# Mutating a nanobody against the streptococcal protein NCTC8184_01019

The target was the UPF0342 protein NCTC8184_01019 from Streptococcus.

Target sequence: MANVYDLANELERAVRALPEYQAVLTAKAAIENDADAQVLWQDFLATQSKVQEMMQSGQMPSQEEQDEMSKLGEKIESNDLLKVYFDQQQRLSVYMSDIEKIVFAPMQDLM

Starting nanobody, numbered sequentially along the chain: EVQLVESGGGLVQPGGSLRLSCAASGFKYPFKYASWVRQAPGKGLEWIGRINLDGSTSYNPSLQSLVTISRDNSKNTLYLQMNSLRAEDTATYYCARSLSYDGFFDYWGQGTTVTVSS

The predicted pose of the binder on its target:
């Protein structure tokens, strides 16, 4: 008697229960408790928002903007706490990619 | 000296196929995420798809039947295979690295131009 909506809620709970999901939460909490990591995290969030806006508006980042983004990327990769976060996010992304393919398979059939 | 360099663009007739390459150099680690993005003349950026470190992919649904992204980690090279090309596929094609699943493109190539014309 589960409808599609109930199944989606069950999937959301199952994702939250994954050890990989919990590992990302733990890594995020470690960032929140470290002053230097928190600064880099806020810079990452702001840059991510800028990239999303550029993609929507069709603007390529200028060379200067690209240099600033790559400098930030290097700082992030050299910070141990942010490295752990993105490594754990990578592990979680495998599950999310598989789920995405399953969920969207019916849409592929409608074309 | 960190670089992403696209190649393989050029003139192709409608209905044709083309494989683009993106060679990465100067990076300490293989990319966790890499994407292909294109920009048609006078248009916005259009995300084509992403490939993860393990080779799994996610595509723009409107392009999924036309493109295939692959990687060769031993060569630090990404590929974009495009089939059944049409005039609207004329664009500059870029590869980009991202640190996150949802995109933070911290390195971009300079692009390679594909022209589909009879």

All structures and binding outcomes described here were predicted, and none was measured.

Mutant 1. S58R replaced a CDR2 serine that hydrogen-bonded to the target's E100. Computed binding stayed about the same, so the starting design was retained. The arginine lay against E100 and formed a salt bridge, while binder Y33 lost contact with target S93. The charge pair may have gained no more than it cost to desolvate and immobilize the long side chain.

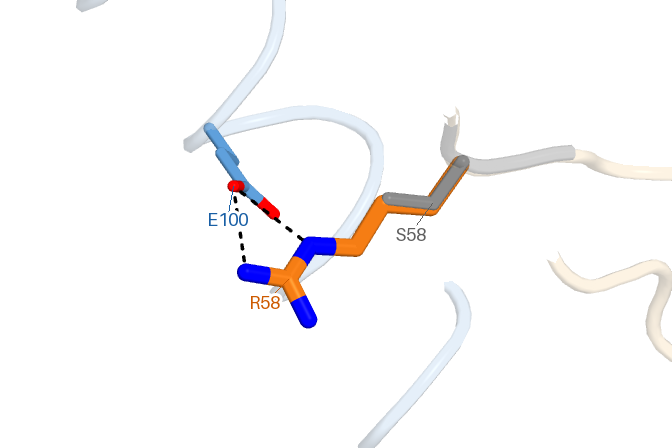
S58R beside target E100, with the old side chain gray, the new one orange and the target blue. In every panel, a dashed line is a polar contact in that particular model; the description keeps to bonds found in a majority of the models.

Mutant 2. S100E put an acid in place of a CDR3 serine that rested against the target's F44 and F86. The mutation was predicted to destabilize the complex severely and was dropped. No reliable binding arrangement emerged, so its contacts could not be read. A longer, charged side chain was probably hard to bury beside those aromatic rings.

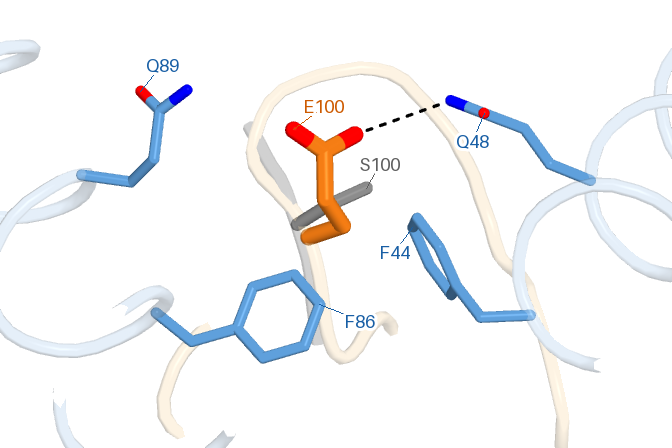
S100E with target F44, Q48, F86 and Q89.

Mutant 3. F104H changed the CDR3 phenylalanine that sat against target F44, T47 and L72. Computed binding went down sharply, and the phenylalanine stayed. The nanobody could no longer be placed on the target with confidence. Histidine is also aromatic, but its smaller, more polar ring likely suited this largely hydrophobic patch poorly.

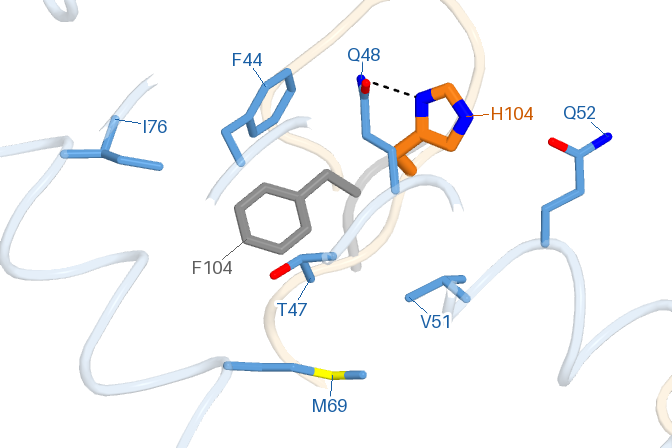
F104H among target F44, T47, Q48, V51, Q52, M69 and I76.

Mutant 4. K32R exchanged a CDR1 lysine that touched target D87 and Q90 and formed a salt bridge with D87. This mutant outperformed the starting design in silico and became the best design so far. R32 kept those contacts, reached F86 and added a salt bridge to target E77, although it also approached the target's positive K83. Elsewhere, binder R97 gave up its own bridge to E77, and binder Y29 settled against K83. Arginine's broad guanidinium group probably helped by spanning both acids.

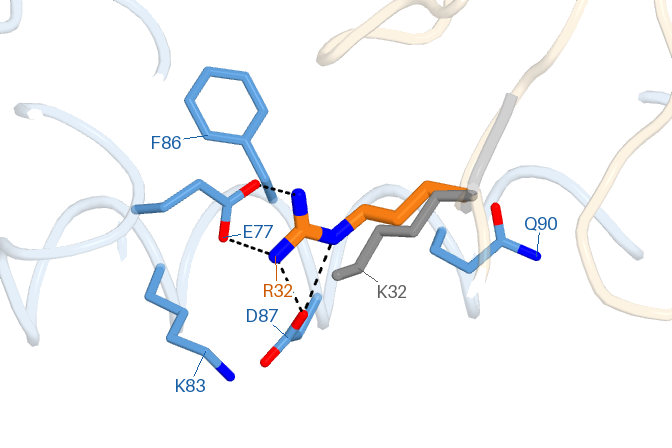
K32R with target E77, K83, F86, D87 and Q90.

Mutant 5. R32Y substituted tyrosine for the new arginine, which bridged target E77 and D87 and leaned on F86 and Q90. It was expected to hurt binding badly, and R32 was kept. The prediction gave no trustworthy pose. A neutral ring cannot form either salt bridge, which suggests that bulk alone was not enough here.

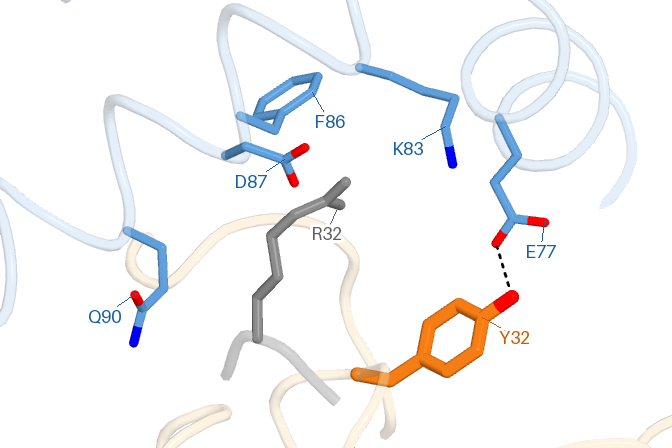
R32Y beside target E77, K83, F86, D87 and Q90.

Mutant 6. Y107D replaced a CDR3 tyrosine that lay against target S70 and hydrogen-bonded to E74. Computed binding went down relative to the K32R design, so the mutation was set aside. The aspartate hydrogen-bonded to S70 but lost E74, and binder Y33 traded its bonds to the backbone of target Q89 and Q90 for one to S93. A short acid was probably a poor substitute for a ring that could both cover the helix and donate a hydrogen bond to a glutamate.

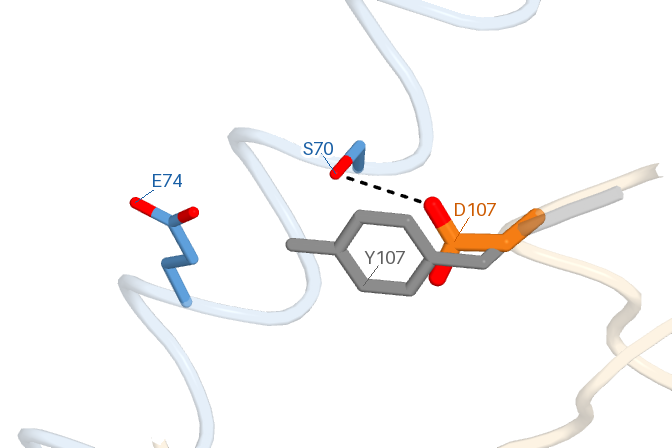
Y107D with target S70 and E74.

Mutant 7. R32P placed proline at the CDR1 position that paired with target E77 and D87. The mutant underperformed the best design so far by a wide margin in silico and was discarded. P32 only grazed target Q90, and in CDR2, N52 and L53 lost their contacts with target S97 and Q90. Binder R97 regained E77, but binder D106 now sat near that like charge. Losing the arginine's bridges was the likely cause, perhaps compounded by proline's constraint on the loop.

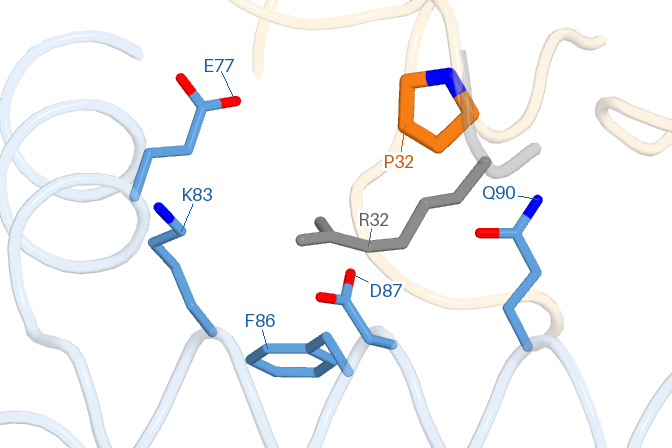
R32P with target E77, K83, F86, D87 and Q90.

Mutant 8. Y29L swapped the CDR1 tyrosine resting on target K83 for leucine. A large drop in computed binding followed, and Y29 was retained. The leucine found no lasting contact with the target, and binder R32 lost its bridge to D87 along with its packing against F86 and Q90. The tyrosine may therefore have mattered mainly for holding CDR1, and with it R32, in position.

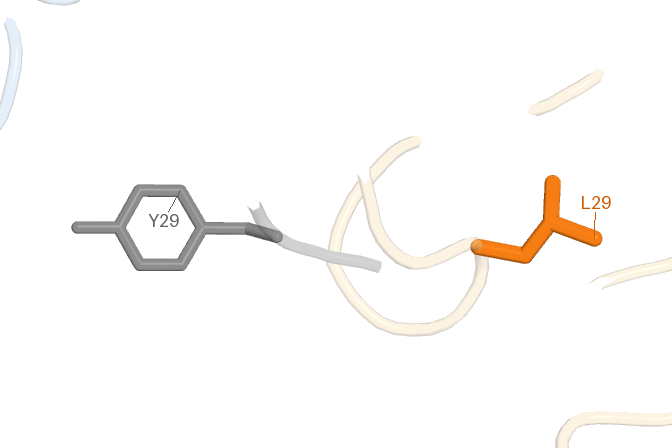
Y29L, with the old binder laid onto the new pose and no target residue close enough to draw.

Mutant 9. F105Y added a hydroxyl to a CDR3 ring that touched target V51 and M55. It was predicted to stabilize the complex and joined K32R in the best design so far. Y105 kept M55 but not V51, and the backbone of binder D102 gained a hydrogen bond to target Q52. A small repositioning of CDR3 may explain the gain. Binder Y29 also left target K83, so that contact was apparently dispensable.

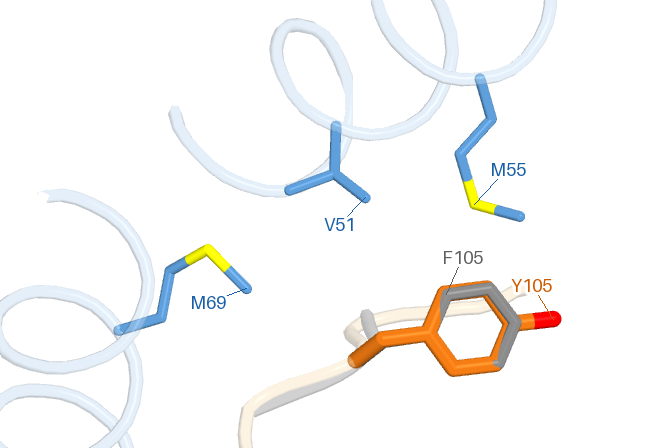
F105Y with target V51, M55 and M69.

Mutant 10. G103S gave a side chain to a CDR3 glycine that only brushed target Q48, V51 and Q52. The change was expected to hurt and was not carried forward. Serine made only glancing contact with Q48 and V51. New hydrogen bonds formed from the backbones of binder T57 and D102, but binder N52 and D54 lost target S97 and V94. Glycine may have allowed a loop shape that a side chain disturbed.

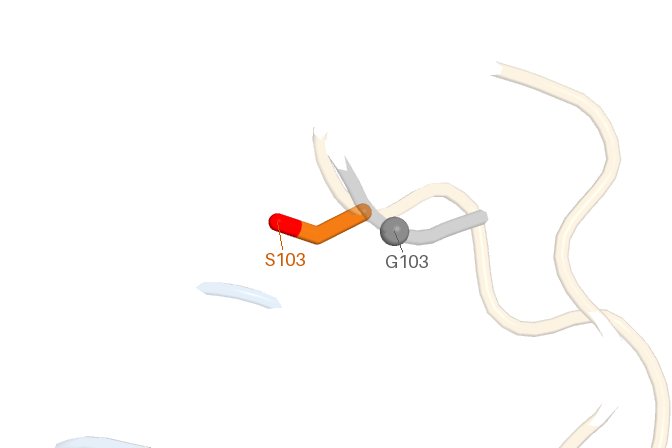
G103S, with no target residue near enough to be drawn.

Mutant 11. G103Y put a large ring at the same glycine, next to target Q48, V51 and Q52. In silico it underperformed the best design so far, and glycine stayed. The tyrosine packed against Q52, but the backbone bond from binder D102 to Q52 disappeared, as did the contact of binder D54 with target V94. With both a small and a large replacement faring worse, glycine's backbone freedom seemed more useful than added surface.

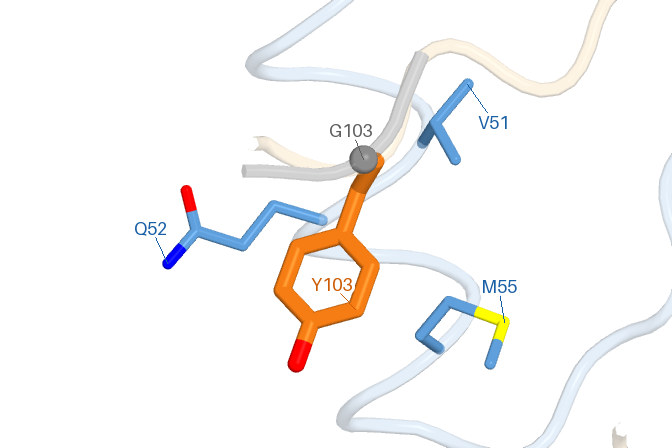
G103Y beside target V51, Q52 and M55.

Mutant 12. S100F replaced the CDR3 serine that touched target F44 and F86 and by now also hydrogen-bonded to Q48. Computed binding fell, so serine was kept. The ring contacted F44, Q48, F86 and Q89, but the serine's hydrogen bond was gone, as was the bond from the backbone of binder Y101 to Q89. Together with S100E, this suggested a site that tolerated hydrophobic bulk better than an acid, yet preferred a small residue.

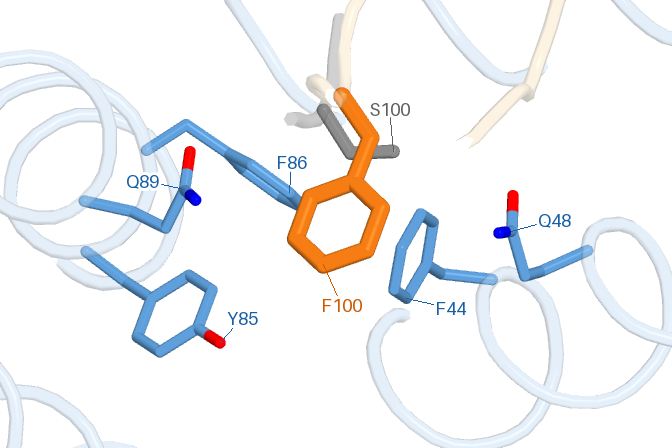
S100F among target F44, Q48, Y85, F86 and Q89.

Mutant 13. D102F changed a CDR3 aspartate whose backbone hydrogen-bonded to target Q52. Computed binding went up, and the mutation was carried forward with K32R and F105Y. F102 made the same backbone bond, and nothing changed elsewhere, so the contacts did not explain the gain. Removing a charge with no target partner may have lowered the cost of shedding water.

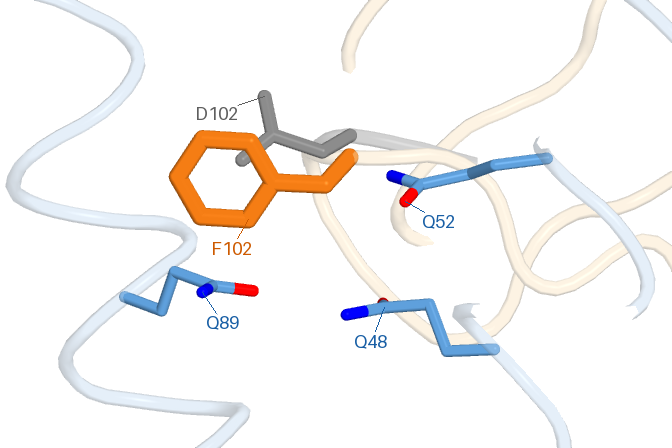
D102F with target Q48, Q52 and Q89.

Mutant 14. Y33R replaced a CDR1 tyrosine that lay across target Q90 and S93 and hydrogen-bonded to the Q90 backbone. Predicted to destabilize the complex greatly, it was rejected. The arginine held only a hydrogen bond to S93. New polar contacts appeared, including a salt bridge from binder R50 to target E100, but binder R32, V37 and L53 lost their packing against F86, M55 and Q90, respectively. The flat ring probably helped seat the nanobody in a way that a flexible cation beside R32 could not.

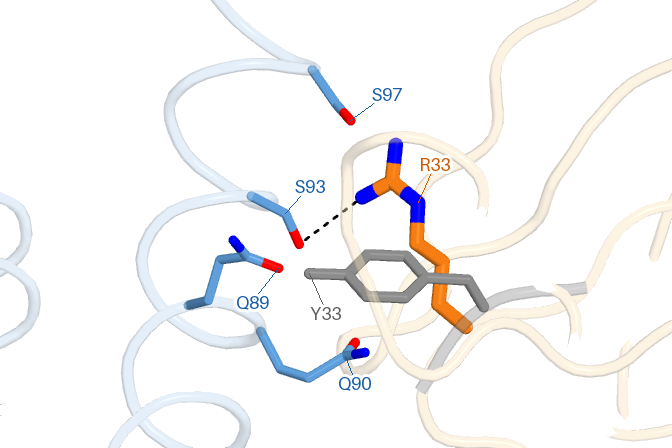
Y33R with target Q89, Q90, S93 and S97.

Mutant 15. D106L put leucine in place of a CDR3 aspartate that touched target M69. This mutant underperformed heavily in silico, and D106 remained. Leucine still touched M69 and some hydrogen bonds formed elsewhere, but binder R32 slipped off target Q90, Y33 lost its bond to the Q90 backbone, and V37 left target M55. The local contact did not account for the loss. The aspartate may have supported a CDR3 shape on which the wider interface depended.

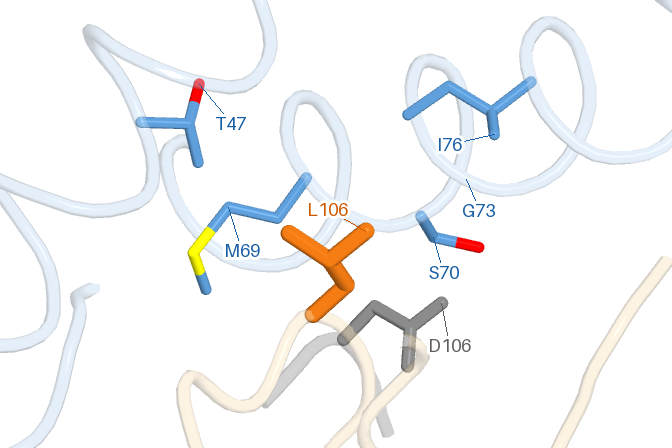
D106L with target T47, M69, S70, G73 and I76.

Mutant 16. F102L exchanged the CDR3 phenylalanine, bonded through its backbone to target Q52, for leucine. The mutation was expected to hurt binding, so F102 was retained. The backbone bond survived, but binder L99 lost contact with target F44. Since leucine is also uncharged, charge removal was probably not the whole benefit of D102F, and the ring may have helped to organize the loop.

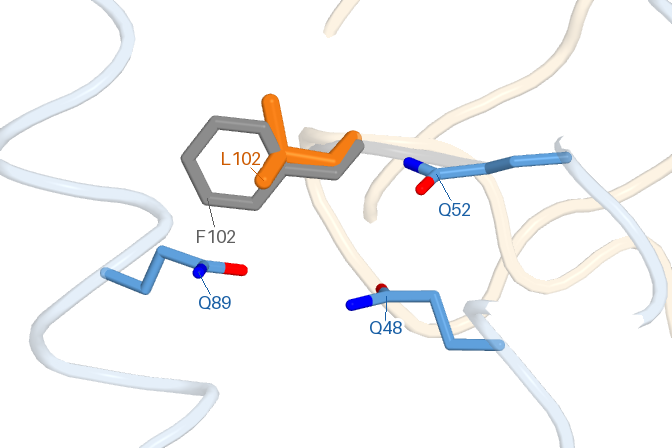
F102L beside target Q48, Q52 and Q89.

The best design overall carried K32R, D102F and F105Y. Its computed binding was far better than that of the starting nanobody, and its interface was predicted with confidence.

Final sequence: EVQLVESGGGLVQPGGSLRLSCAASGFKYPFRYASWVRQAPGKGLEWIGRINLDGSTSYNPSLQSLVTISRDNSKNTLYLQMNSLRAEDTATYYCARSLSYFGFYDYWGQGTTVTVSS

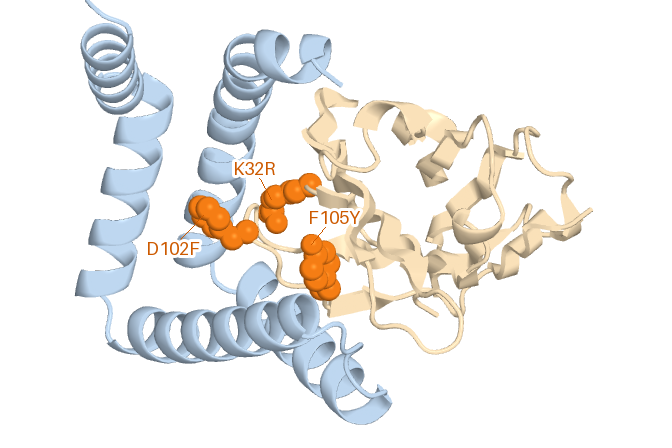
The whole final complex, with the target pale blue, the binder pale orange and the side chains that differ from the start as orange spheres.

Against this target, the predictions favor a CDR1 with arginine at 32 to bridge target E77 and D87, and tyrosine at 33 to cover Q90 and S93. They also favor tyrosine at 29, which hydrogen-bonded to E77 in the final model.

In CDR3, they favor phenylalanine at 104 against the target patch of F44, T47, M69 and L72, and a small serine at 100 beside F44 and F86. The preferred loop also has phenylalanine at 102, glycine at 103, tyrosine at 105 on target M55, aspartate at 106, and tyrosine at 107 reaching target E74. Framework residues V37, L45, Y94 and W108 covered the region around target M55 and M60, though none was mutated.

The predictions disfavor an acid or a large ring at binder position 100, a more polar ring at 104, side chains at 103, loss of the positive charge at 32, and nonaromatic replacements at 29, 33, 102 or 107. They also give no reward for simply matching a neighbor's chemistry: a new salt bridge at 58 left computed binding about the same, and leucine at 106, beside a target methionine, lowered it sharply.